The target was the acetyltransferase YpeA from Pirellulaceae, and the design was a 71-residue minibinder.

Target sequence: MPSKSSSQPSYNLSELLAVDYDLVMTLWNSAPGVRASEPRAEFARILLRNPGLSTVARVGNELAGAVLCCHDGRRGYLYHLAVAEKFRRQGIARALVDRSLSGLQKVGISRCTIFLVADNAQGKTFWQELGWFERTDLIAFAKDL

Starting binder sequence: NFLDLLSPEELRRILRLFSFAYALFIDALEENGLEDDPEGQRLAAAMYNFVKEFEAFVEERERQQQQQQQQ

The site on the target comprised a stretch from Ser14 to Asp20, a helical face running from Arg40 to Leu48, and nearby Pro51, Gly52 and Arg58. The binder addressed it with two helices. All structures and outcomes here came from a prediction model rather than measurement, and real binding may differ. Each trial changed the best binder so far, called the incumbent, and was compared with it.

## Trial 1: positions 27 and 53

The changes were p.Asp27Ala in helix 1 and p.Glu53Asn in helix 2. Asp27 had rested against target Ala41, while Glu53 had no lasting contact. Given this pair, the model expected improved binding, and the variant became the incumbent. Ala27 met both Arg40 and Ala41 of the target, and Asn53 stayed unengaged. A small nonpolar group may have suited that surface better than a carboxylate, though neither change was tested alone.

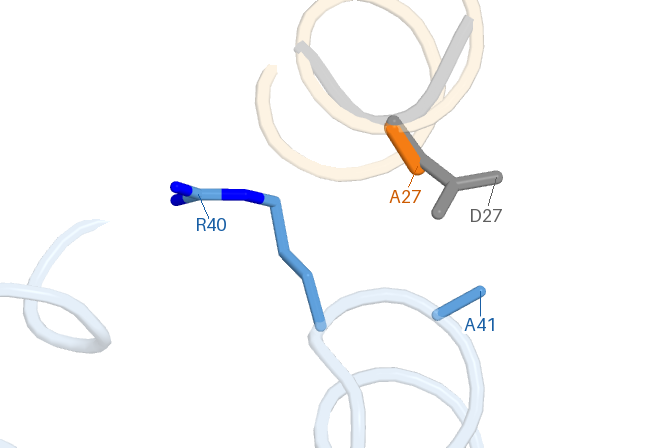
The p.Asp27Ala change beside target Arg40 and Ala41, with the old side chain gray, the new one orange and target residues blue. The close-ups each come from a single predicted structure, whose polar contacts are dashed; the text goes by what most predictions agree on, which may be fewer bonds.

## Trial 2: positions 52 and 55

Helix 2 received p.Lys52Asp and p.Glu55Asp. Lys52 had formed a salt bridge with target Asp20, close to target Arg58, and Glu55 had leaned on target Leu17. Edited this way, the binder was predicted to bind less strongly. Asp52 lost the bridge and Asp55 only grazed target Leu17, probably reflecting reversed charge and shorter reach, respectively.

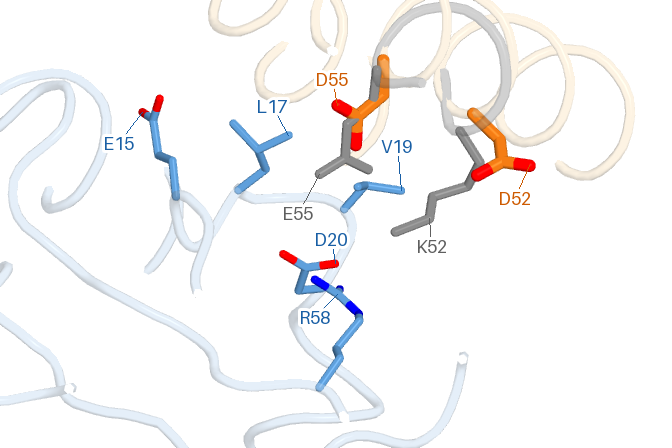
The p.Lys52Asp and p.Glu55Asp changes with target Leu17, Asp20 and Arg58.

## Trial 3: positions 20 and 26

Helix 1 took p.Phe20His and p.Ile26Val. Phe20 had lain against target Ala44 and Leu48, and Ile26 against target Arg40. When these were introduced, the modelled complex was about as tight, and the incumbent stayed. Both new residues kept those contacts, suggesting that another flat ring and a shorter branched chain could do similar work.

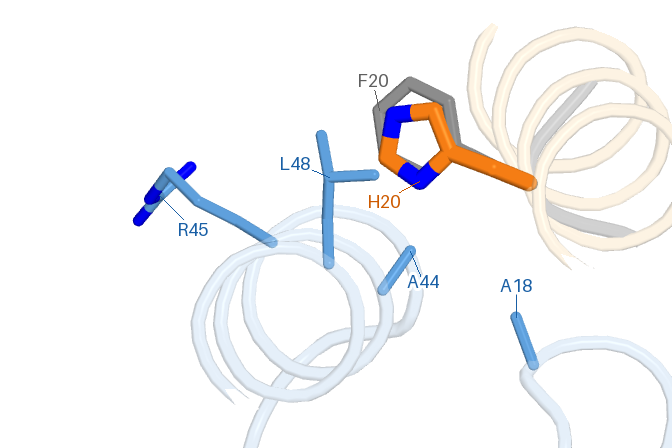
The p.Phe20His change with target Ala44, Arg45 and Leu48.

## Trial 4: positions 23 and 55

This trial paired p.Ala23Arg with p.Glu55Ser. Ala23 had brushed target Ala18, Arg40 and Ala44, and Glu55 had contacted target Leu17. With both in place, predicted binding fell sharply. The model could not place the binder reliably. Arginine may have crowded a narrow space and repelled target Arg40, while serine offered little reach.

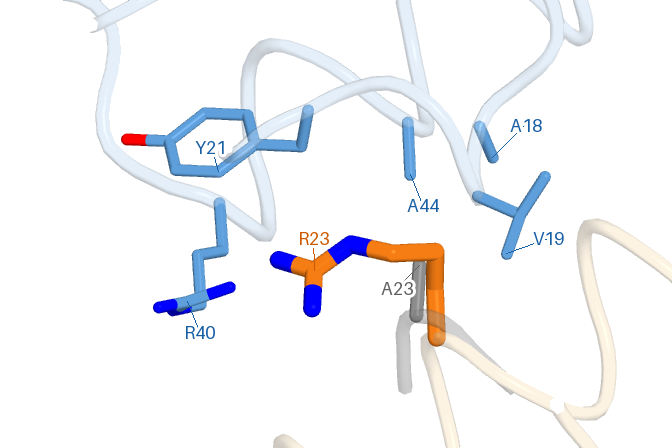
The p.Ala23Arg change among target Ala18, Arg40 and Ala44.

## Trial 5: positions 16 and 22

The changes were p.Arg16Tyr and p.Tyr22Asp, both in helix 1. Arg16 had touched target Pro51 and made a salt bridge with target Glu15, and Tyr22 had covered target Val19. The binder carrying them fell far short of the incumbent in predicted binding. No dependable arrangement emerged, plausibly because a charge pair was removed and an acid was set beside a hydrophobic side chain.

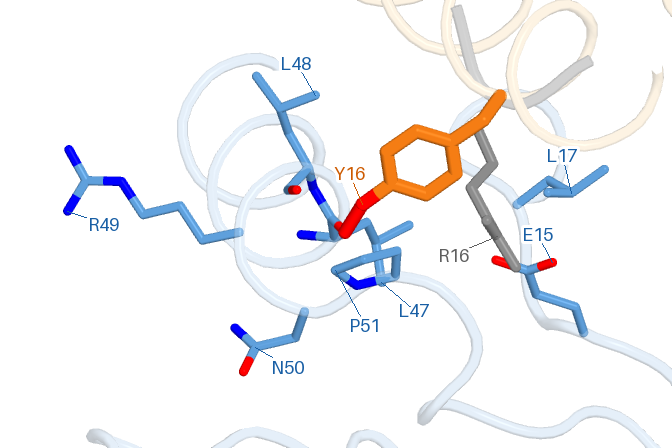
The p.Arg16Tyr change with target Glu15, Leu48 and Pro51.

## Trial 6: positions 17 and 51

Here p.Leu17Tyr accompanied p.Val51Met. Binder Leu17 had skimmed target Leu48, and Val51 had sat against target Val19. Given these changes, the model expected diminished binding. Tyr17 pressed on target Leu48, Met51 retained target Val19, and binder Leu24 reached target Ala41. These contacts did not explain the decline.

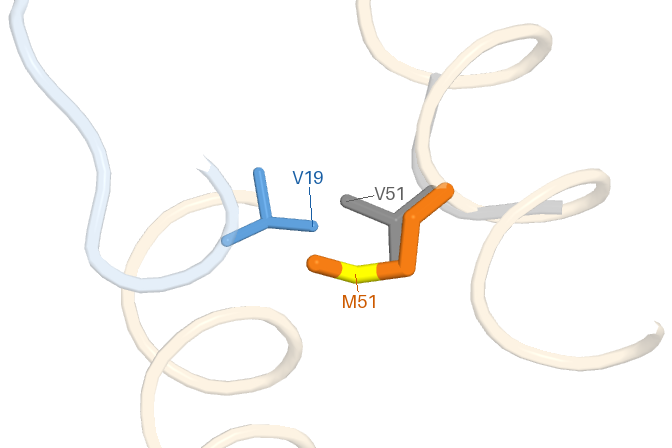
The p.Val51Met change beside target Val19.

## Trial 7: positions 16 and 20

The pair was p.Arg16Met and p.Phe20Glu. Arg16 had engaged target Glu15 and Pro51, and Phe20 target Ala44 and Leu48. So edited, the binder was predicted to bind much less strongly. Its position became uncertain. Methionine could not form the salt bridge, and glutamate probably suited the nonpolar patch poorly.

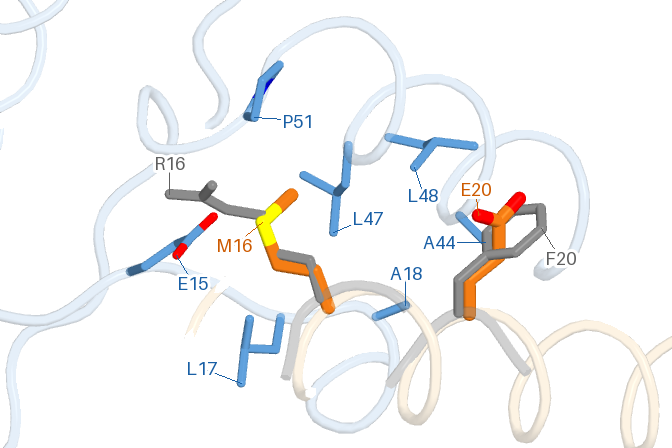
The p.Arg16Met and p.Phe20Glu changes with target Glu15, Ala44, Leu48 and Pro51.

## Trial 8: positions 24 and 26

This trial combined p.Leu24Met with p.Ile26Val. Leu24 had made no persistent contact, and Ile26 had rested on target Arg40. Once they were introduced, the modelled complex was tighter, and this variant became the incumbent. Met24 reached target Ala41, Val26 kept target Arg40, and binder Ala23 settled against target Ala18. Flexible methionine may have helped helix 1 seat closely, but its share was not isolated.

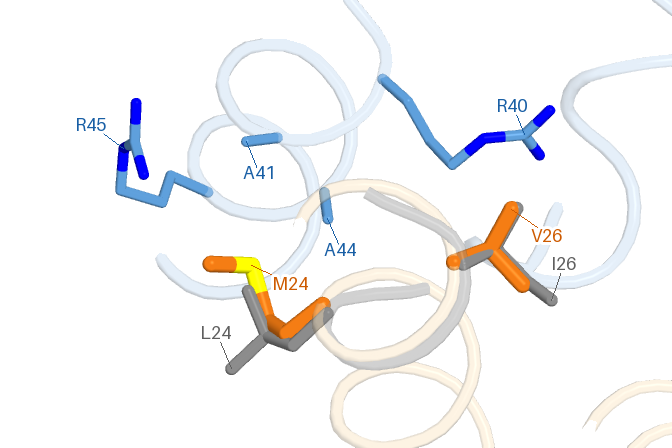
The p.Leu24Met and p.Ile26Val changes with target Arg40 and Ala41.

## Trial 9: positions 52 and 59

Helix 2 took p.Lys52Arg and p.Glu59Leu. Lys52 had touched target Val19 and paired with target Asp20, near target Arg58, while Glu59 had grazed target Ser14. With these in place, predicted binding stayed roughly level, and the incumbent was retained. Arg52 reproduced lysine's interactions and Leu59 remained peripheral, though Ala23 lost target Ala18. Either long, positive side chain apparently served at 52.

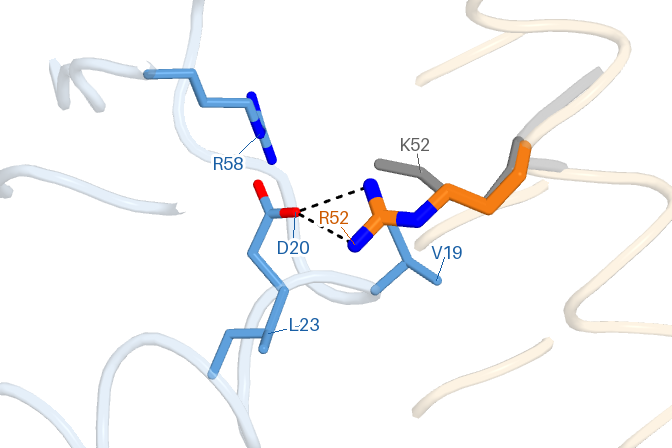
The p.Lys52Arg change with target Val19, Asp20 and Arg58.

## Trial 10: positions 15 and 48

The changes were p.Leu15Ile and p.Tyr48Ser. Leu15 had contacted target Leu17, and Tyr48 target Val19. This binder greatly underperformed the incumbent in predicted binding. Ile15 kept its partner, but Ser48 did not. Also lost were the salt bridge from Arg12 to target Glu15 and the contacts of Ala23 with target Ala18 and Lys52 with target Val19. Removing the ring may have loosened the wider interface.

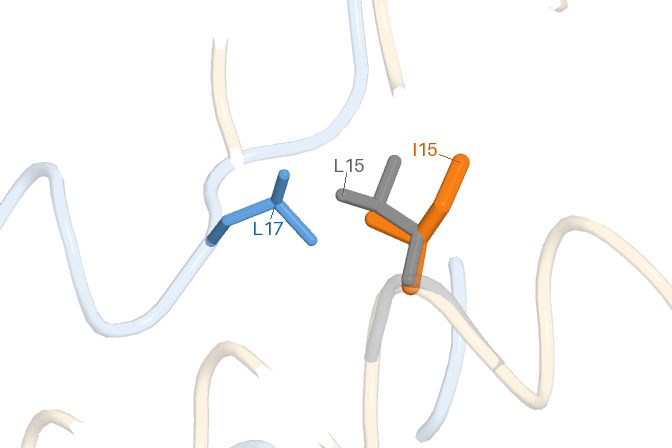
The p.Leu15Ile change beside target Leu17.

## Trial 11: positions 15 and 52

Next came p.Leu15Gln with p.Lys52Leu. Leu15 had lain against target Leu17, and Lys52 had engaged target Val19 and Asp20. Given the pair, the model expected greatly diminished binding. Gln15 still met target Leu17, but Leu52 held nothing consistently. A polar amide at a hydrophobic contact and the missing salt bridge were both plausible costs.

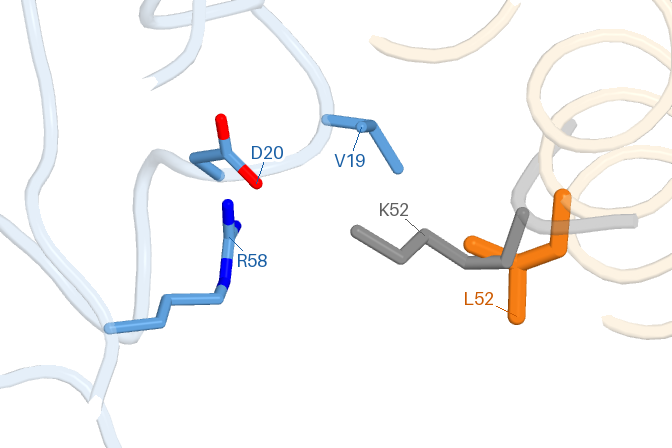
The p.Lys52Leu change with target Val19, Asp20 and Arg58.

## Trial 12: positions 24 and 52

This trial joined p.Met24Ile and p.Lys52Tyr. Met24 had touched target Ala41, and Lys52 target Val19 and Asp20. With these edits, the binder was predicted to bind less strongly. Ile24 preserved its contact, whereas Tyr52 merely brushed target Asn61, again pointing to the lost charge pair as a likely cause.

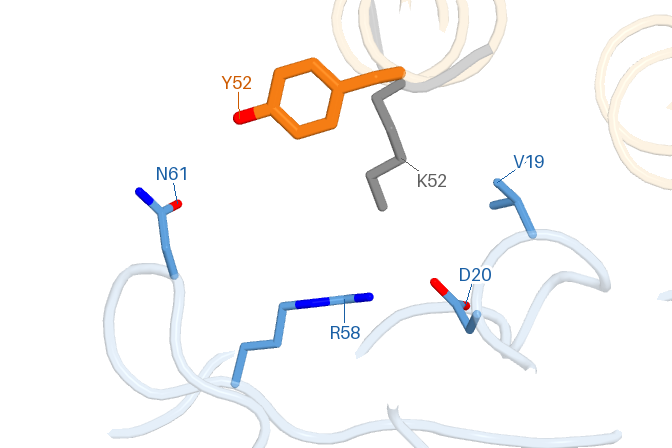
The p.Lys52Tyr change with target Val19, Asp20, Arg58 and Asn61.

## Trial 13: positions 51 and 55

Helix 2 received p.Val51Asn and p.Glu55Tyr. Val51 had rested on target Val19, and Glu55 on target Leu17. When they were introduced, the modelled complex was weaker. Tyr55 kept its partner, but Asn51 disengaged and Lys52 lost target Val19 and Asp20. A polar residue at 51 or extra bulk at 55 may have shifted the helix.

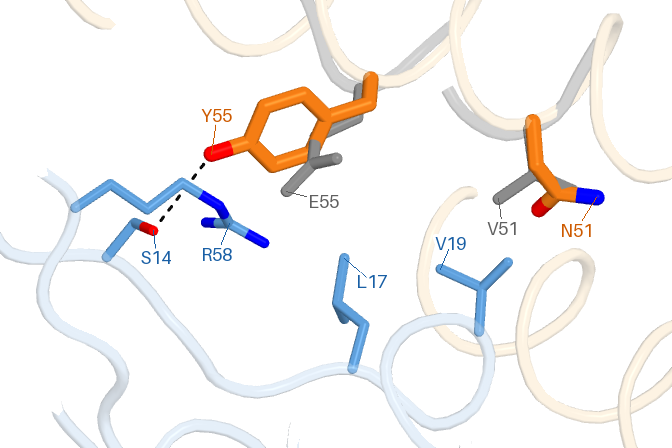
The p.Val51Asn and p.Glu55Tyr changes with target Leu17 and Val19.

## Trial 14: positions 16 and 19

The changes were p.Arg16Leu and p.Ser19Val. Arg16 had engaged target Glu15 and Pro51, and Ser19 had hydrogen-bonded to the backbone of target Ala18 and Val19. With both in place, predicted binding dropped steeply. The model found no trustworthy binding mode, perhaps because neither new side chain could make its predecessor's polar bonds.

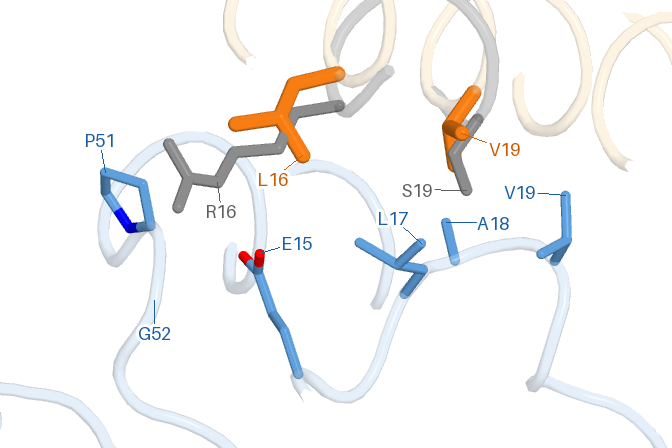
The p.Arg16Leu and p.Ser19Val changes with target Glu15, Ala18, Val19 and Pro51.

## Trial 15: positions 16 and 20

Here p.Arg16Ile came with p.Phe20Asp. Arg16 had bridged to target Glu15, and Phe20 had covered target Ala44, Arg45 and Leu48. The resulting binder trailed far behind the incumbent in predicted binding. Its placement was unreliable. As in trial 7, losing the positive charge and replacing the ring with an acid could each have contributed.

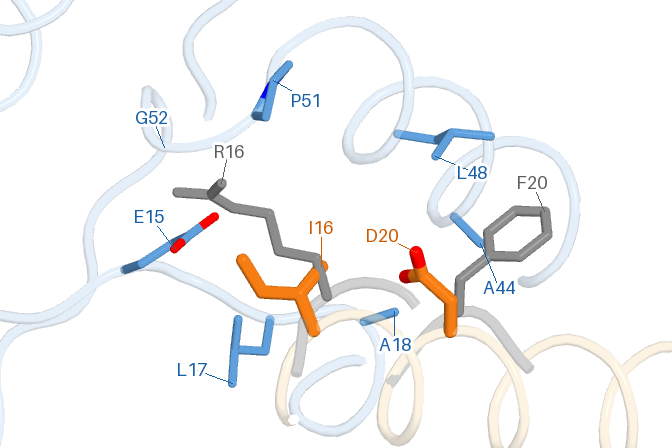
The p.Arg16Ile and p.Phe20Asp changes with target Glu15, Ala44 and Leu48.

## Trial 16: positions 16 and 48

This trial paired p.Arg16Leu with p.Tyr48Trp. Arg16 had contacted target Glu15 and Pro51, and Tyr48 target Val19. Given these changes, the model expected much poorer binding. Leu16 lay against target Leu48 and Pro51 without the salt bridge, Trp48 kept target Val19, and Ala23 lost target Ala18. Nonpolar contact apparently did not replace the charge pair, although tryptophan's bulk may also have hurt.

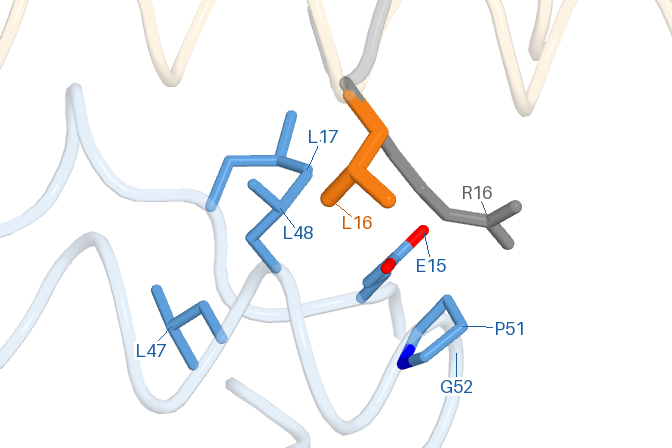
The p.Arg16Leu change with target Glu15, Leu48 and Pro51.

## Trial 17: positions 18 and 59

The pair was p.Phe18Ile and p.Glu59Gln. Phe18 had no regular partner on the target, and Glu59 had skimmed target Ser14. So edited, the binder was predicted to bind about as strongly, and the incumbent stood. Ile18 stayed unengaged and Gln59 still grazed target Ser14, suggesting that neither position contributed much.

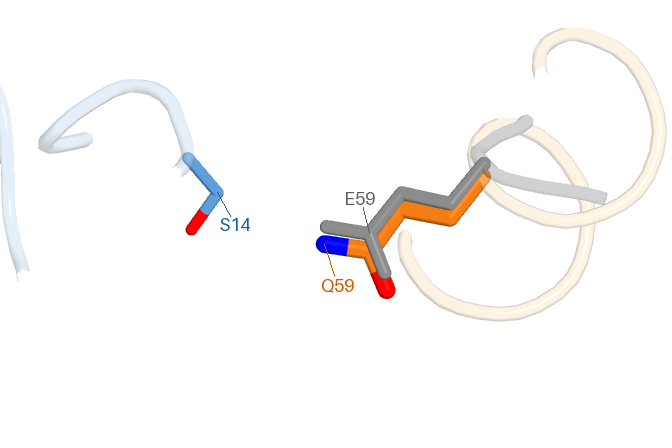
The p.Glu59Gln change beside target Ser14.

## Trial 18: positions 19 and 23

Helix 1 took p.Ser19Tyr and p.Ala23Trp. Ser19 had bonded to the target backbone at Ala18 and Val19, and Ala23 had nestled against target Ala18. When these were introduced, the modelled complex was far weaker. The binder could not be positioned with any certainty, probably because large rings did not fit where the helix approached so closely.

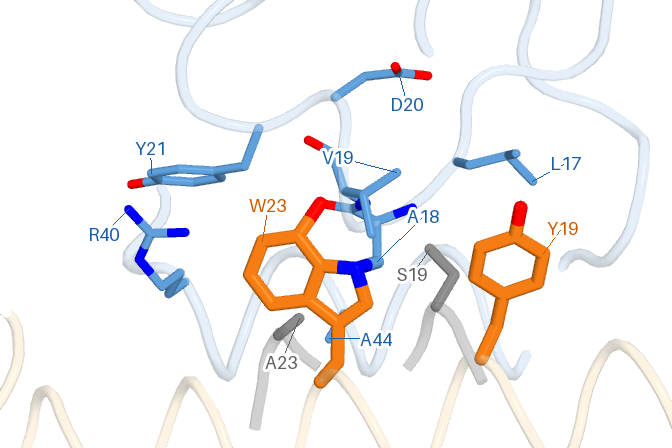
The p.Ser19Tyr and p.Ala23Trp changes with target Ala18, Val19, Arg40 and Ala44.

## The final design and what the target wanted

The best design came from trial 8 and carried p.Leu24Met, p.Ile26Val, p.Asp27Ala and p.Glu53Asn. It was predicted to bind better than the start, with a confidently modelled interface.

Final binder sequence: NFLDLLSPEELRRILRLFSFAYAMFVAALEENGLEDDPEGQRLAAAMYNFVKNFEAFVEERERQQQQQQQQ

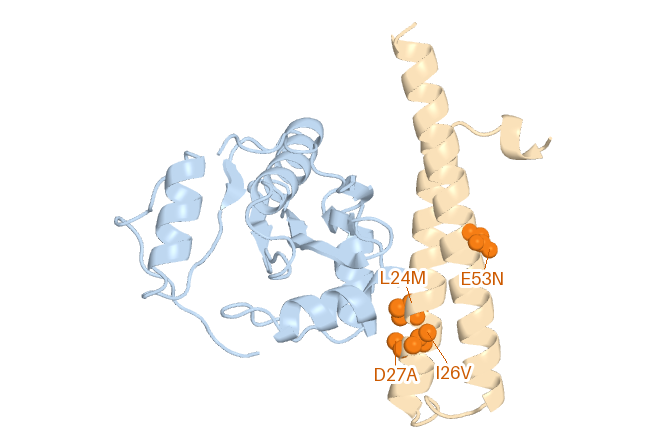
The final complex, with the target pale blue, the binder pale orange and side chains that differ from the start as orange spheres.

Because changes came in pairs, preferences at single positions remained inferences. The predictions favored small residues where helix 1 approached closely: Ser19 for bonding to the target backbone, Ala23 against target Ala18, and Ala27 against target Arg40 and Ala41, with Met24 and Val26 alongside. Position 20 suited a ring, phenylalanine or histidine, over target Ala44 and Leu48. Binder Tyr22, Tyr48 and Val51 gave hydrophobic cover to target Val19, while Leu15 and Glu55 flanked target Leu17.

The predictions also favored complementary charge: Arg16 opposite target Glu15, and lysine or arginine at 52 opposite target Asp20. Salt bridges from Arg12 to target Glu15 and Glu30 to target Arg40 were present but never directly tested. Positions 18 and 59 appeared tolerant. The changes to avoid, by these predictions, were bulk at 19 or 23, acids at 20 or 22, small polar residues at 48 or 51, and loss of positive charge at 16 or 52.